Scientist: Which part of the target, a bacterial rhodanese domain-containing protein, does this nanobody cover?

Colleague: A largely helical patch where glutamates lie near exposed tyrosines and an arginine. Every structure and binding effect we discuss is a computer prediction, with nothing measured.

Scientist: Here is the target: MEMDPAQALEFLQANPSATLLDVREVEENAYCALKGSLLIPLNSLSEALSYVDEKKAVVVYCHHGIRSLAAVRMLREKGFTKATSLRGGIDLWSTQIDASVPRY

And the starting nanobody, numbered sequentially rather than by an antibody scheme: EVQLQESGGGLVQAGGSLRLSCAASGSIFEIYLVGWYRQAPGKQREVVAVIFGSDGIHYVDSVKGRFTISRDNAKNTVYLQMNSLKPEDTAVYYCNVIIGPTTPIREWGKGTLVTVSS

Modelled complex:
């Protein structure tokens, strides 16, 4: 249900049509975000599933990987069987993949 | 449940200062976002200043350098120091927190009116 940052980078490079889903709050997204991500806060996700293309792979992230893992469990229950969570969230991504992403 | 109480609003002349306080009470575990928002008459509520994570602080551009957000975790209180106030800062100011271990829950205060006269 999870990929570490290196695995996620390789996956996203190989699958440019995959949805990168940010389940953080609006204020966190305004501060920093992974390029190309779609923002749907976790509490709104069940009501906003129509915005997530179930035919595409979905990589879900949050700040540290806790909210995104919960989101993946819910998405898989709803038929998004290829949904995966970014282990360690945008914070670990900043330290391992892209240092230009600010940490908080 | 968390309850928020704002204080410190009032009438002040342009160029003046005010300090807003927001005291949080109730079951306050894992506050990971706290901040100030404002709503002027006929406008949408907008962010003013927020603290999130361990190091994240964000101000809307119109208040940078004039307003300072801070928090006292021991007192469960967040502050907004507002200096060099302008008539355009006139609004109801709301405190907001986000709490919860896995599912974020937003809680809003009742608001405190700030009026800046020219």
């Amino acid at each position: 249900m999870e990929m570490d940052p290196a695995q996620a980078l390789e996956f996203l490079q190989a699958n440019p049509s995959a949805t990168l889903l940010d389940v953080r709050e609006v204020e966190e997204n305004a501060y920093c975000a992974l390029k190309g991500s779609l923002l749907i806060p976790l509490n709104s996700l069940s009501e906003a599933l129509s915005y997530v293309d179930e035919k595409k792979a979905v990589v879900v992230y949050c700040h540290h990987g806790i909210r995104s893992l919960a989101a993946v469990r819910m998405l898989r229950e709803k038929g998004f069987t290829k949904a995966t969570s970014l282990r360690g969230g945008i914070d670990l991504w900043s330290t391992q993949i892209d240092a230009s992403v600010p940490r908080y | 449940e968390v309850q928020l109480q704002e204080s410190g609003g009032g009438l002040v002349q342009a160029g003046g200062s005010l300090r807003l306080s927001c005291a949080a009470s109730g079951s306050i575990f894992e506050i990971y976002l706290v901040g100030w928002y404002r709503q002027a008459p006929g406008k949408q509520r907008e962010v003013v200043a927020v603290i999130f994570g361990s190091d994240g602080i964000h101000y809307v551009d119109s208040v940078k350098g004039r307003f300072t957000i801070s928090r006292d975790n021991a007192k469960n209180t967040v502050y907004l120091q507002m200096n060099s106030l302008k008539p355009e800062d006139t609004a109801v100011y709301y405190c907001n927190v986000i709490i919860g271990p896995t599912t974020p829950i937003r809680e809003w205060g009742k608001g405190t009116l700030v009026t800046v006269s020219s």

How do they meet?

Colleague: The binder's Arg106, in CDR3, forms salt bridges with target Glu25 and Glu27. Binder Leu33, Val50 and a hydrogen bond from framework Tyr37 also engage Glu27, while binder Ile98 lies against Glu25. Binder Phe52 rests on target Tyr31 and Tyr104, and binder Tyr32 and Pro104 meet target Arg67.

Scientist: What happens if we change the binder's arginine 106 to histidine?

Colleague: Predicted affinity falls sharply, and no reliable pose emerges. Histidine is shorter and mostly uncharged, so it probably cannot replace the salt bridges to target Glu25 and Glu27.

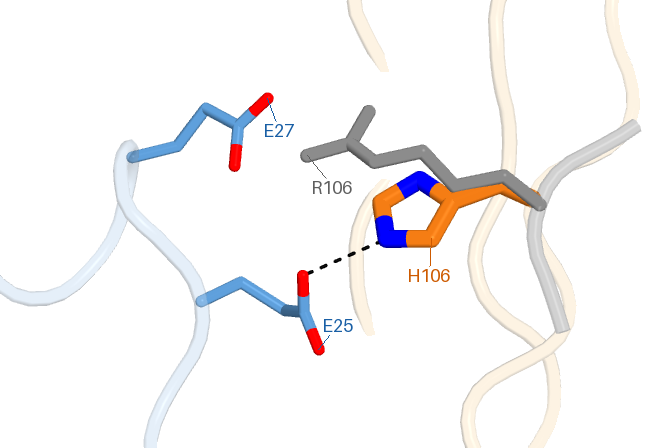
Arginine 106 to histidine near target Glu25 and Glu27, with the old side chain gray, the new one orange and target residues blue. Here and below, any dashes link polar atoms that lie close in one sampled model; a bond that most other predictions lack is treated as absent in the text.

Scientist: And serine 54 to tyrosine, proline 104 to glutamate and isoleucine 105 to asparagine together?

Colleague: A large predicted loss, with no dependable pose. Binder Ser54 only grazes the target and Ile105 makes no lasting contact, but Pro104 lies against target Leu42 and Arg67 and hydrogen-bonds to Asn43 through the backbone. Disturbing that may matter, though the three replacements cannot be separated.

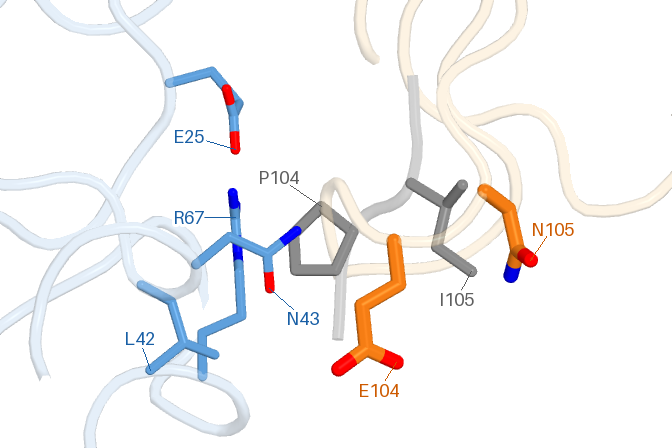
Proline 104 to glutamate and isoleucine 105 to asparagine, overlaid on the earlier pose near target Glu25, Leu42, Asn43 and Arg67.

Scientist: What about glycine 56 to proline, in CDR2?

Colleague: Computed binding goes up substantially. Glycine hardly reaches target Tyr104, whereas the proline ring nestles against both Tyr31 and Tyr104. Binder Phe52 also gains contact with target Glu28, and binder His58 with Ala30 and Tyr31. Proline probably steadies the loop while offering the aromatic rings a nonpolar face. This variant becomes the parent sequence.

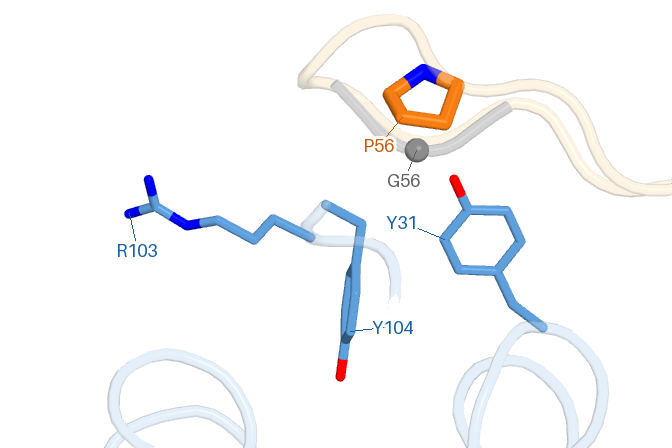
Glycine 56 to proline beside target Tyr31, Arg103 and Tyr104.

Scientist: From that parent, arginine 106 to glutamate?

Colleague: It is expected to be a much weaker binder, and its placement is uncertain. A negative charge replaces the positive partner of target Glu25 and Glu27, presumably turning attraction into repulsion.

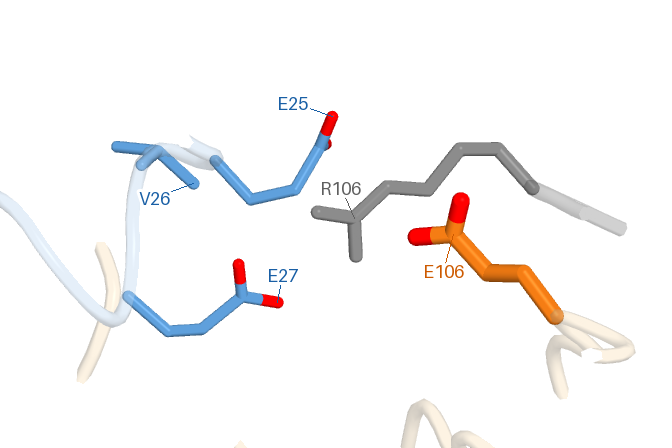
Arginine 106 to glutamate, overlaid on the earlier pose near target Glu25, Val26 and Glu27.

Scientist: How does proline 101 to alanine fare, in CDR3?

Colleague: It comes out behind in the prediction. The proline only brushes target Arg67, while alanine gains a backbone hydrogen bond to it, so the contacts do not explain the loss. Proline may help hold the loop's shape.

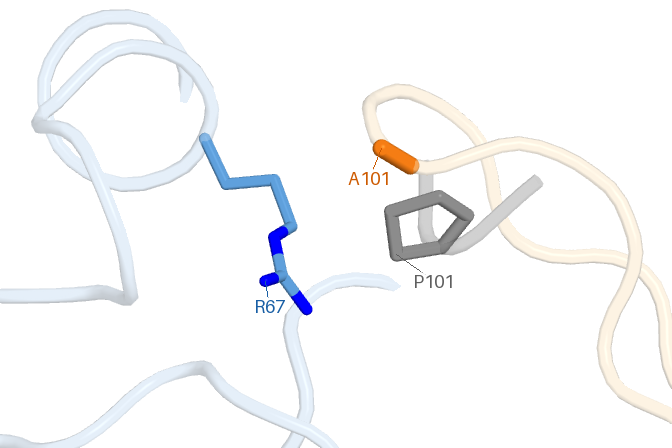
Proline 101 to alanine beside target Arg67.

Scientist: Suppose we combine proline 101 to histidine, threonine 102 to aspartate and arginine 106 to glutamine.

Colleague: Predicted affinity drops steeply, leaving no trustworthy pose. Binder Pro101 and Thr102 only skim target Arg67. Neutral glutamine cannot make Arg106's salt bridges, which is a plausible cause, although this variant does not isolate it.

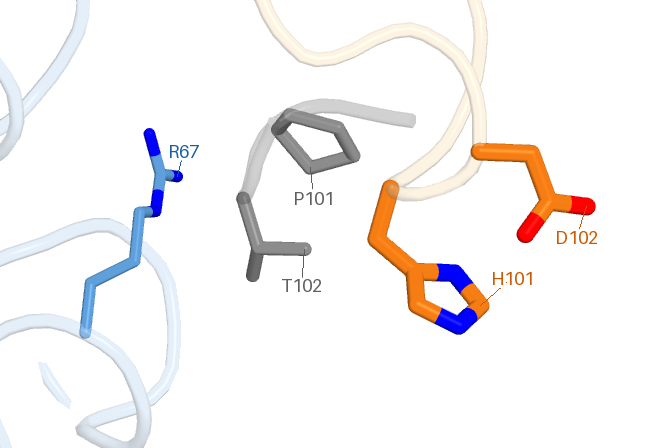
Proline 101 to histidine and threonine 102 to aspartate, overlaid on the earlier pose near target Arg67.

Scientist: What of tyrosine 32 to arginine, phenylalanine 52 to leucine and proline 56 to isoleucine?

Colleague: Computed binding goes down. In the parent sequence, Tyr32 in CDR1 hydrogen-bonds to target Glu28, His63 and Arg67. Arginine gives those bonds up and brings positive charge close to Arg67. Binder Leu52 keeps target Tyr31 and picks up Glu27, but loses Glu28 and Tyr104. Binder Ile56 still touches both tyrosines, while His58 loses its packing on target Ala30 and Tyr31. Any of these could contribute.

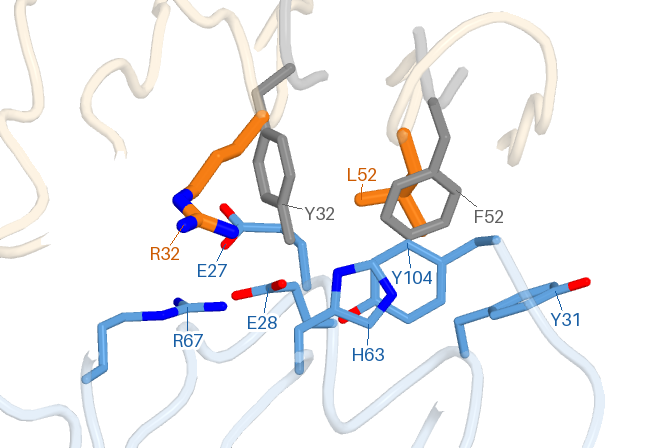
Tyrosine 32 to arginine and phenylalanine 52 to leucine among target Glu27, Glu28, Tyr31, His63, Arg67 and Tyr104.

Scientist: And proline 56 to methionine alone?

Colleague: That variant comes out far behind in the prediction. Methionine still lies against target Tyr31 and Tyr104, but binder Tyr32 loses its hydrogen bonds to target Glu28 and His63, and new CDR3 contacts with target Leu42 and Arg67 apparently do not compensate. A long, flexible side chain may seat the binder differently, so touching the tyrosines is not sufficient.

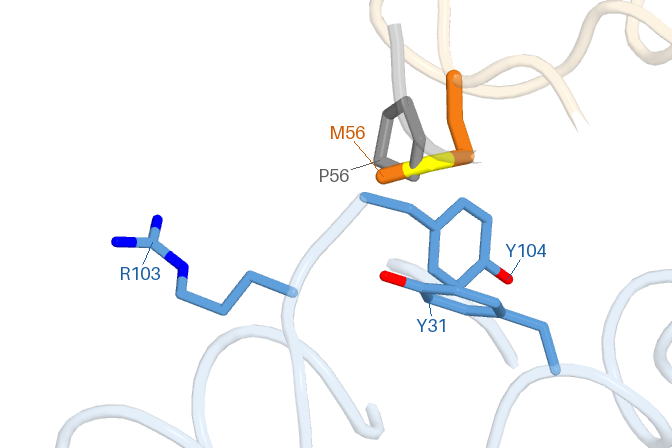
Proline 56 to methionine beside target Tyr31, Arg103 and Tyr104.

Scientist: What does leucine 33 to glutamate do, in CDR1?

Colleague: It brings a large predicted loss, and the binder has no clear pose. Leucine sits against target Glu27, so glutamate there would probably crowd two negative charges together.

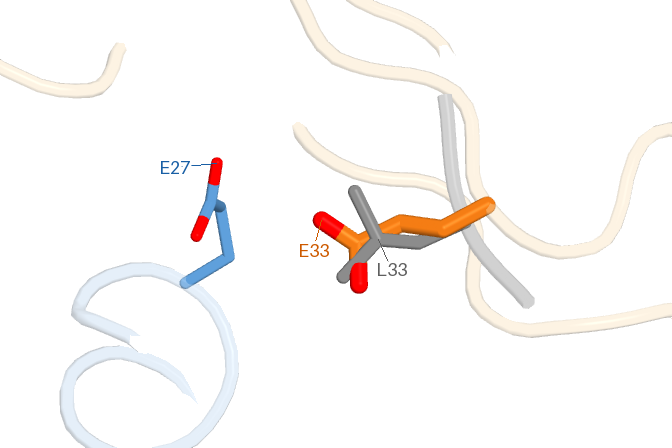
Leucine 33 to glutamate, overlaid on the earlier pose near target Glu27.

Scientist: Take tyrosine 32 to isoleucine, serine 54 to aspartate and proline 101 to leucine.

Colleague: Predicted affinity falls. Binder Ile32 touches target Arg67 but has no hydroxyl for tyrosine's hydrogen bonds. Binder Asp54 makes no stable contact, and Leu101 reaches target Ile66. Meanwhile binder Pro56 slips off target Tyr31. The missing hydrogen bonds are a reasonable suspect, but the blame may be shared.

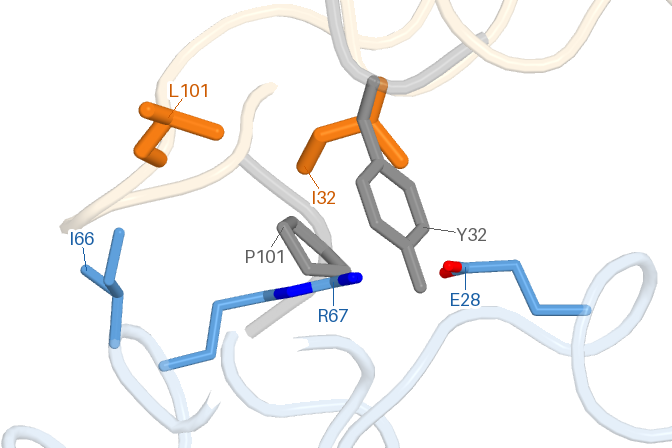
Tyrosine 32 to isoleucine and proline 101 to leucine near target Glu28, Ile66 and Arg67, with the old binder overlaid on the new pose.

Scientist: How about arginine 106 to alanine?

Colleague: Computed binding goes down heavily, without a credible pose. Alanine adds neither bulk nor a repelling charge, which suggests that losing arginine's hold on target Glu25 and Glu27 is damaging in itself.

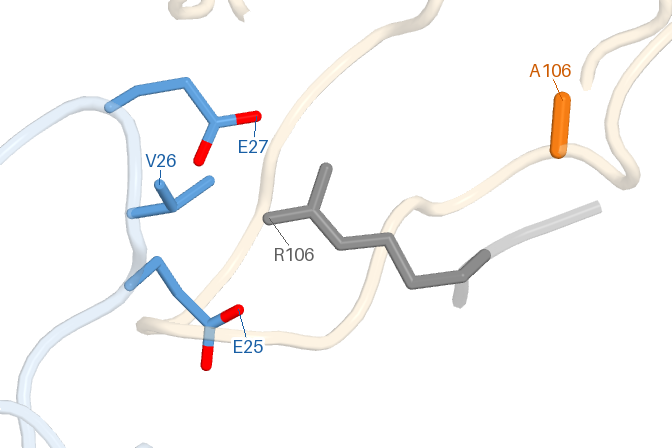
Arginine 106 to alanine, overlaid on the earlier pose near target Glu25, Val26 and Glu27.

Scientist: And serine 54 to isoleucine, proline 56 to threonine and histidine 58 to glutamine, all in CDR2?

Colleague: Predicted affinity is about unchanged. Binder Ile54 remains peripheral, and Thr56 keeps contact with target Tyr31 and Tyr104. Binder Gln58 retains Tyr31 but lacks histidine's packing and backbone hydrogen bond at target Ala30. Binder Pro104 trades target Glu25 for Asn43 and Arg67. Compact threonine seems acceptable in this company, though gains and losses could be cancelling. The parent sequence stays.

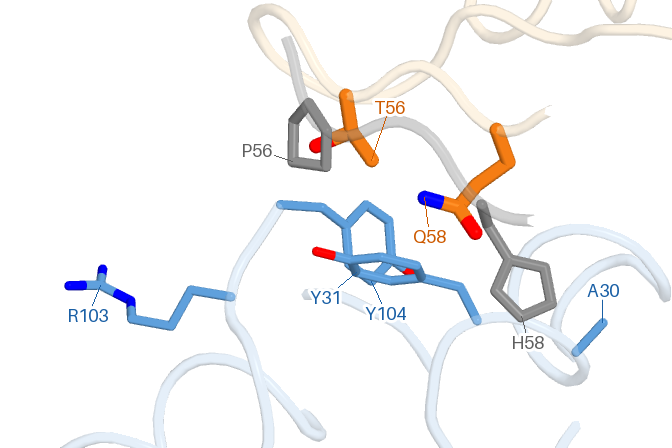
Proline 56 to threonine and histidine 58 to glutamine near target Ala30, Tyr31, Arg103 and Tyr104.

Scientist: What about isoleucine 57 to valine?

Colleague: It comes out level in the prediction and is not carried forward. Either residue scarcely touches target Tyr31, so removing a methyl group probably changes little at the interface.

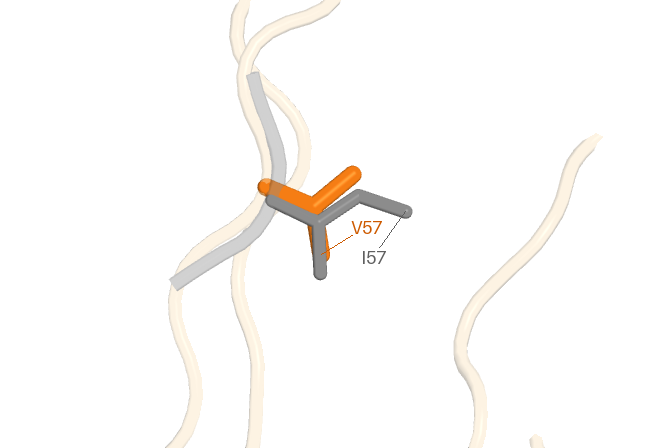
Isoleucine 57 to valine, with no target residue close enough to be drawn.

Scientist: And phenylalanine 52 to histidine?

Colleague: That is expected to be a far weaker binder, with no convincing pose. Phenylalanine lies against target Glu28, Tyr31 and Tyr104. Histidine is also aromatic, but its smaller, more polar ring probably fills that space poorly.

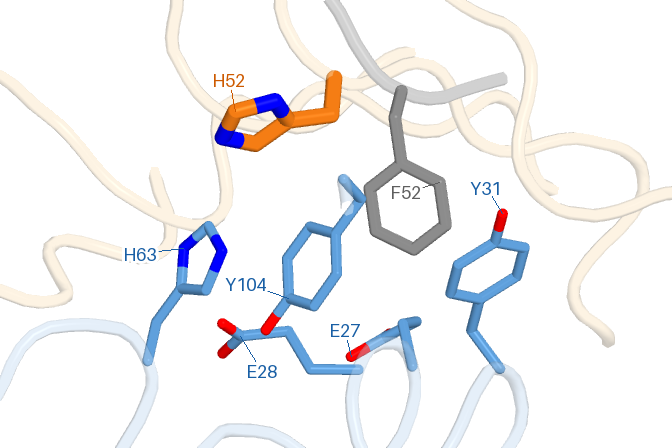
Phenylalanine 52 to histidine among target Glu27, Glu28, Tyr31, His63 and Tyr104.

Scientist: What happens with arginine 106 to lysine?

Colleague: Predicted affinity falls a long way, and the pose is unresolved. Lysine keeps the positive charge, so charge alone seems insufficient here. Arginine's broad guanidinium group may span target Glu25 and Glu27 more readily than lysine's single amino group.

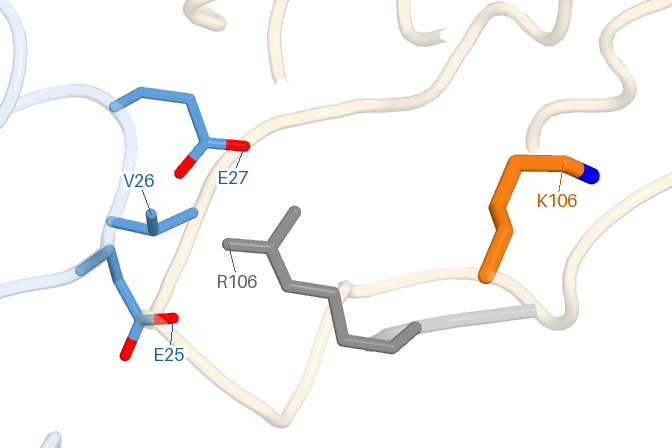
Arginine 106 to lysine, overlaid on the earlier pose near target Glu25, Val26 and Glu27.

Scientist: Consider leucine 33 to methionine, aspartate 55 to glycine and isoleucine 98 to alanine.

Colleague: Together they give a predicted gain. Binder Met33 reaches target Glu25 as well as Glu27, while Ala98 gives up isoleucine's contact with Glu25, as does binder Pro104 in this model. Position 55 has no lasting contact either way. Methionine may use room that alanine frees, and dropping aspartate removes a negative charge from a binder facing an acidic patch, but no replacement can be credited alone. All three enter the parent sequence.

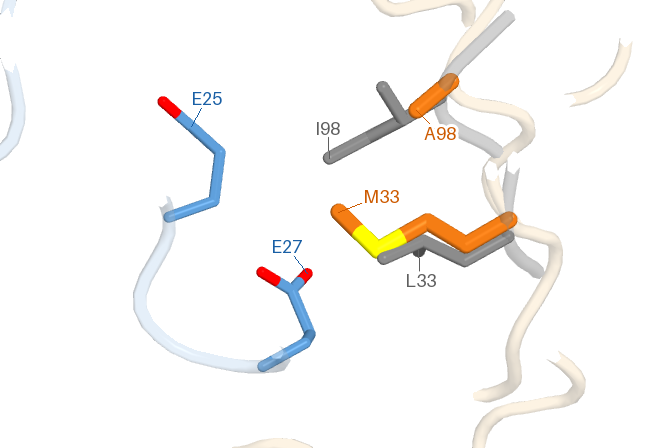
Leucine 33 to methionine and isoleucine 98 to alanine near target Glu25 and Glu27.

Scientist: On that background, histidine 58 to tyrosine?

Colleague: Computed binding goes up. Both side chains rest on target Ala30 and Tyr31, so new partners do not account for it. The larger ring may simply cover them better. Tyr58 joins the parent sequence.

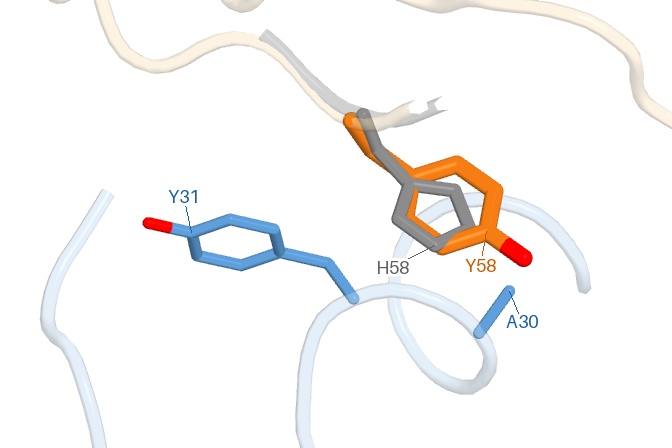
Histidine 58 to tyrosine beside target Ala30 and Tyr31.

Scientist: What about serine 54 to aspartate, proline 104 to methionine and arginine 106 to lysine?

Colleague: This variant comes out behind in the prediction. Here binder Lys106 does form salt bridges with target Glu25 and Glu27, and Met104 touches Glu25, as proline does in this parent. Binder Asp54 has no lasting contact, and Pro101 loses the backbone hydrogen bond to target Arg67 that it makes in the parent. So lysine can bridge the glutamates in this setting, perhaps less effectively, but its share of the loss is unknown.

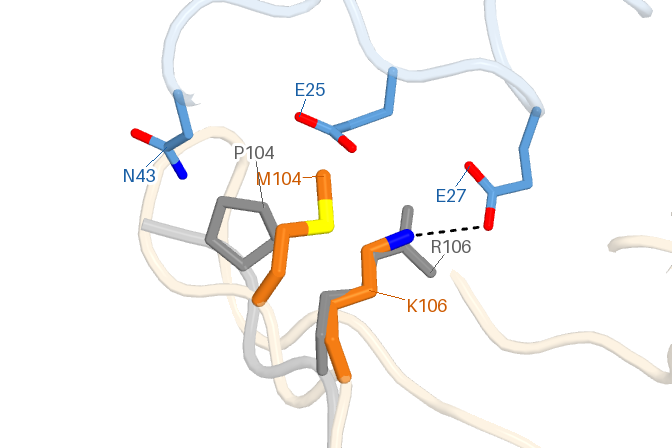
Proline 104 to methionine and arginine 106 to lysine near target Glu25, Glu27 and Asn43.

Scientist: And isoleucine 57 to threonine, tyrosine 58 to aspartate and proline 101 to valine?

Colleague: A large predicted loss, and the pose shifts. Binder Asp58 leaves target Ala30 and Tyr31 for Val26, ending up near the like charge of Glu25. Binder Val101 loses the bond to target Arg67 and only grazes Thr19 and Leu20, while binder Thr57 makes no stable contact. Trading an aromatic ring for an acid probably suits this surface badly, though the other replacements may contribute.

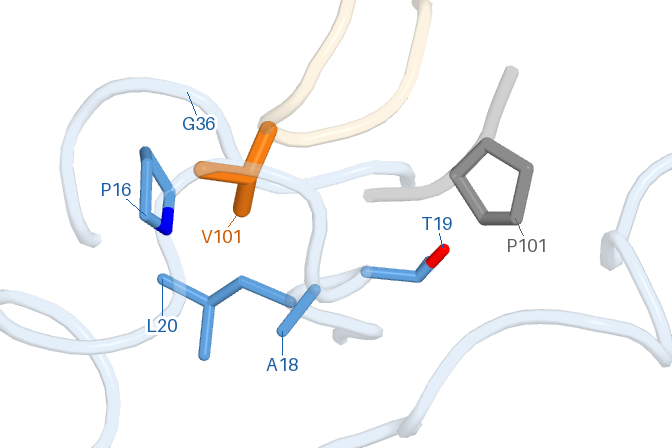
Proline 101 to valine near target Pro16, Ala18, Thr19, Leu20 and Gly36, with the old binder overlaid on the new pose.

Scientist: Which design is best overall?

Colleague: The one carrying glycine 56 to proline, leucine 33 to methionine, aspartate 55 to glycine, isoleucine 98 to alanine and histidine 58 to tyrosine. It is expected to be a much stronger binder than the starting nanobody, and its interface is modelled with confidence.

Its sequence is: EVQLQESGGGLVQAGGSLRLSCAASGSIFEIYMVGWYRQAPGKQREVVAVIFGSGPIYYVDSVKGRFTISRDNAKNTVYLQMNSLKPEDTAVYYCNVAIGPTTPIREWGKGTLVTVSS

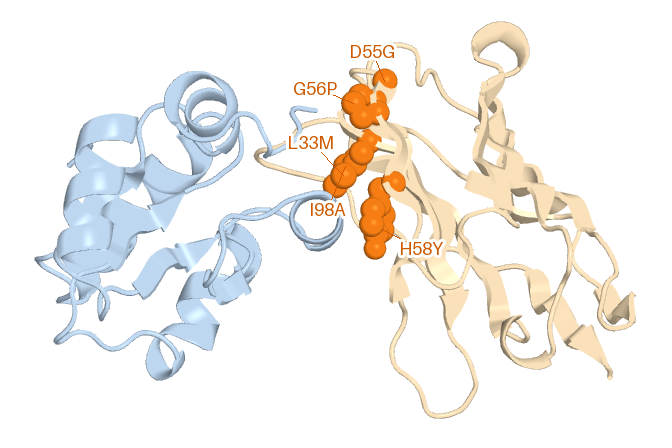
The whole final complex, with the target pale blue, the binder pale orange and side chains that differ from the start as orange spheres.

Scientist: So what does this target want from a binder?

Colleague: The predictions favor arginine at binder position 106 to pair with target Glu25 and Glu27, surrounded by uncharged side chains: Met33, Val47, Val50 and the hydrogen-bonding Tyr37. Against target Tyr31 and Tyr104 they favor a nonpolar ring at binder position 52 and a compact residue at 56, with proline the best supported. Binder Tyr58 extends that cover to target Ala30. Binder Tyr32 supplies hydrogen bonds to target Glu28, His63 and Arg67, and Pro101 is worth keeping beside Arg67. Binder positions 54 and 57 appear peripheral.

The predictions argue against any tested substitute for Arg106, even lysine, and against acids facing the target's glutamates, at binder positions 33, 106 and probably 58. They also disfavor histidine at 52, methionine at 56 and, less certainly, a positive charge at 32 next to the target's Arg67.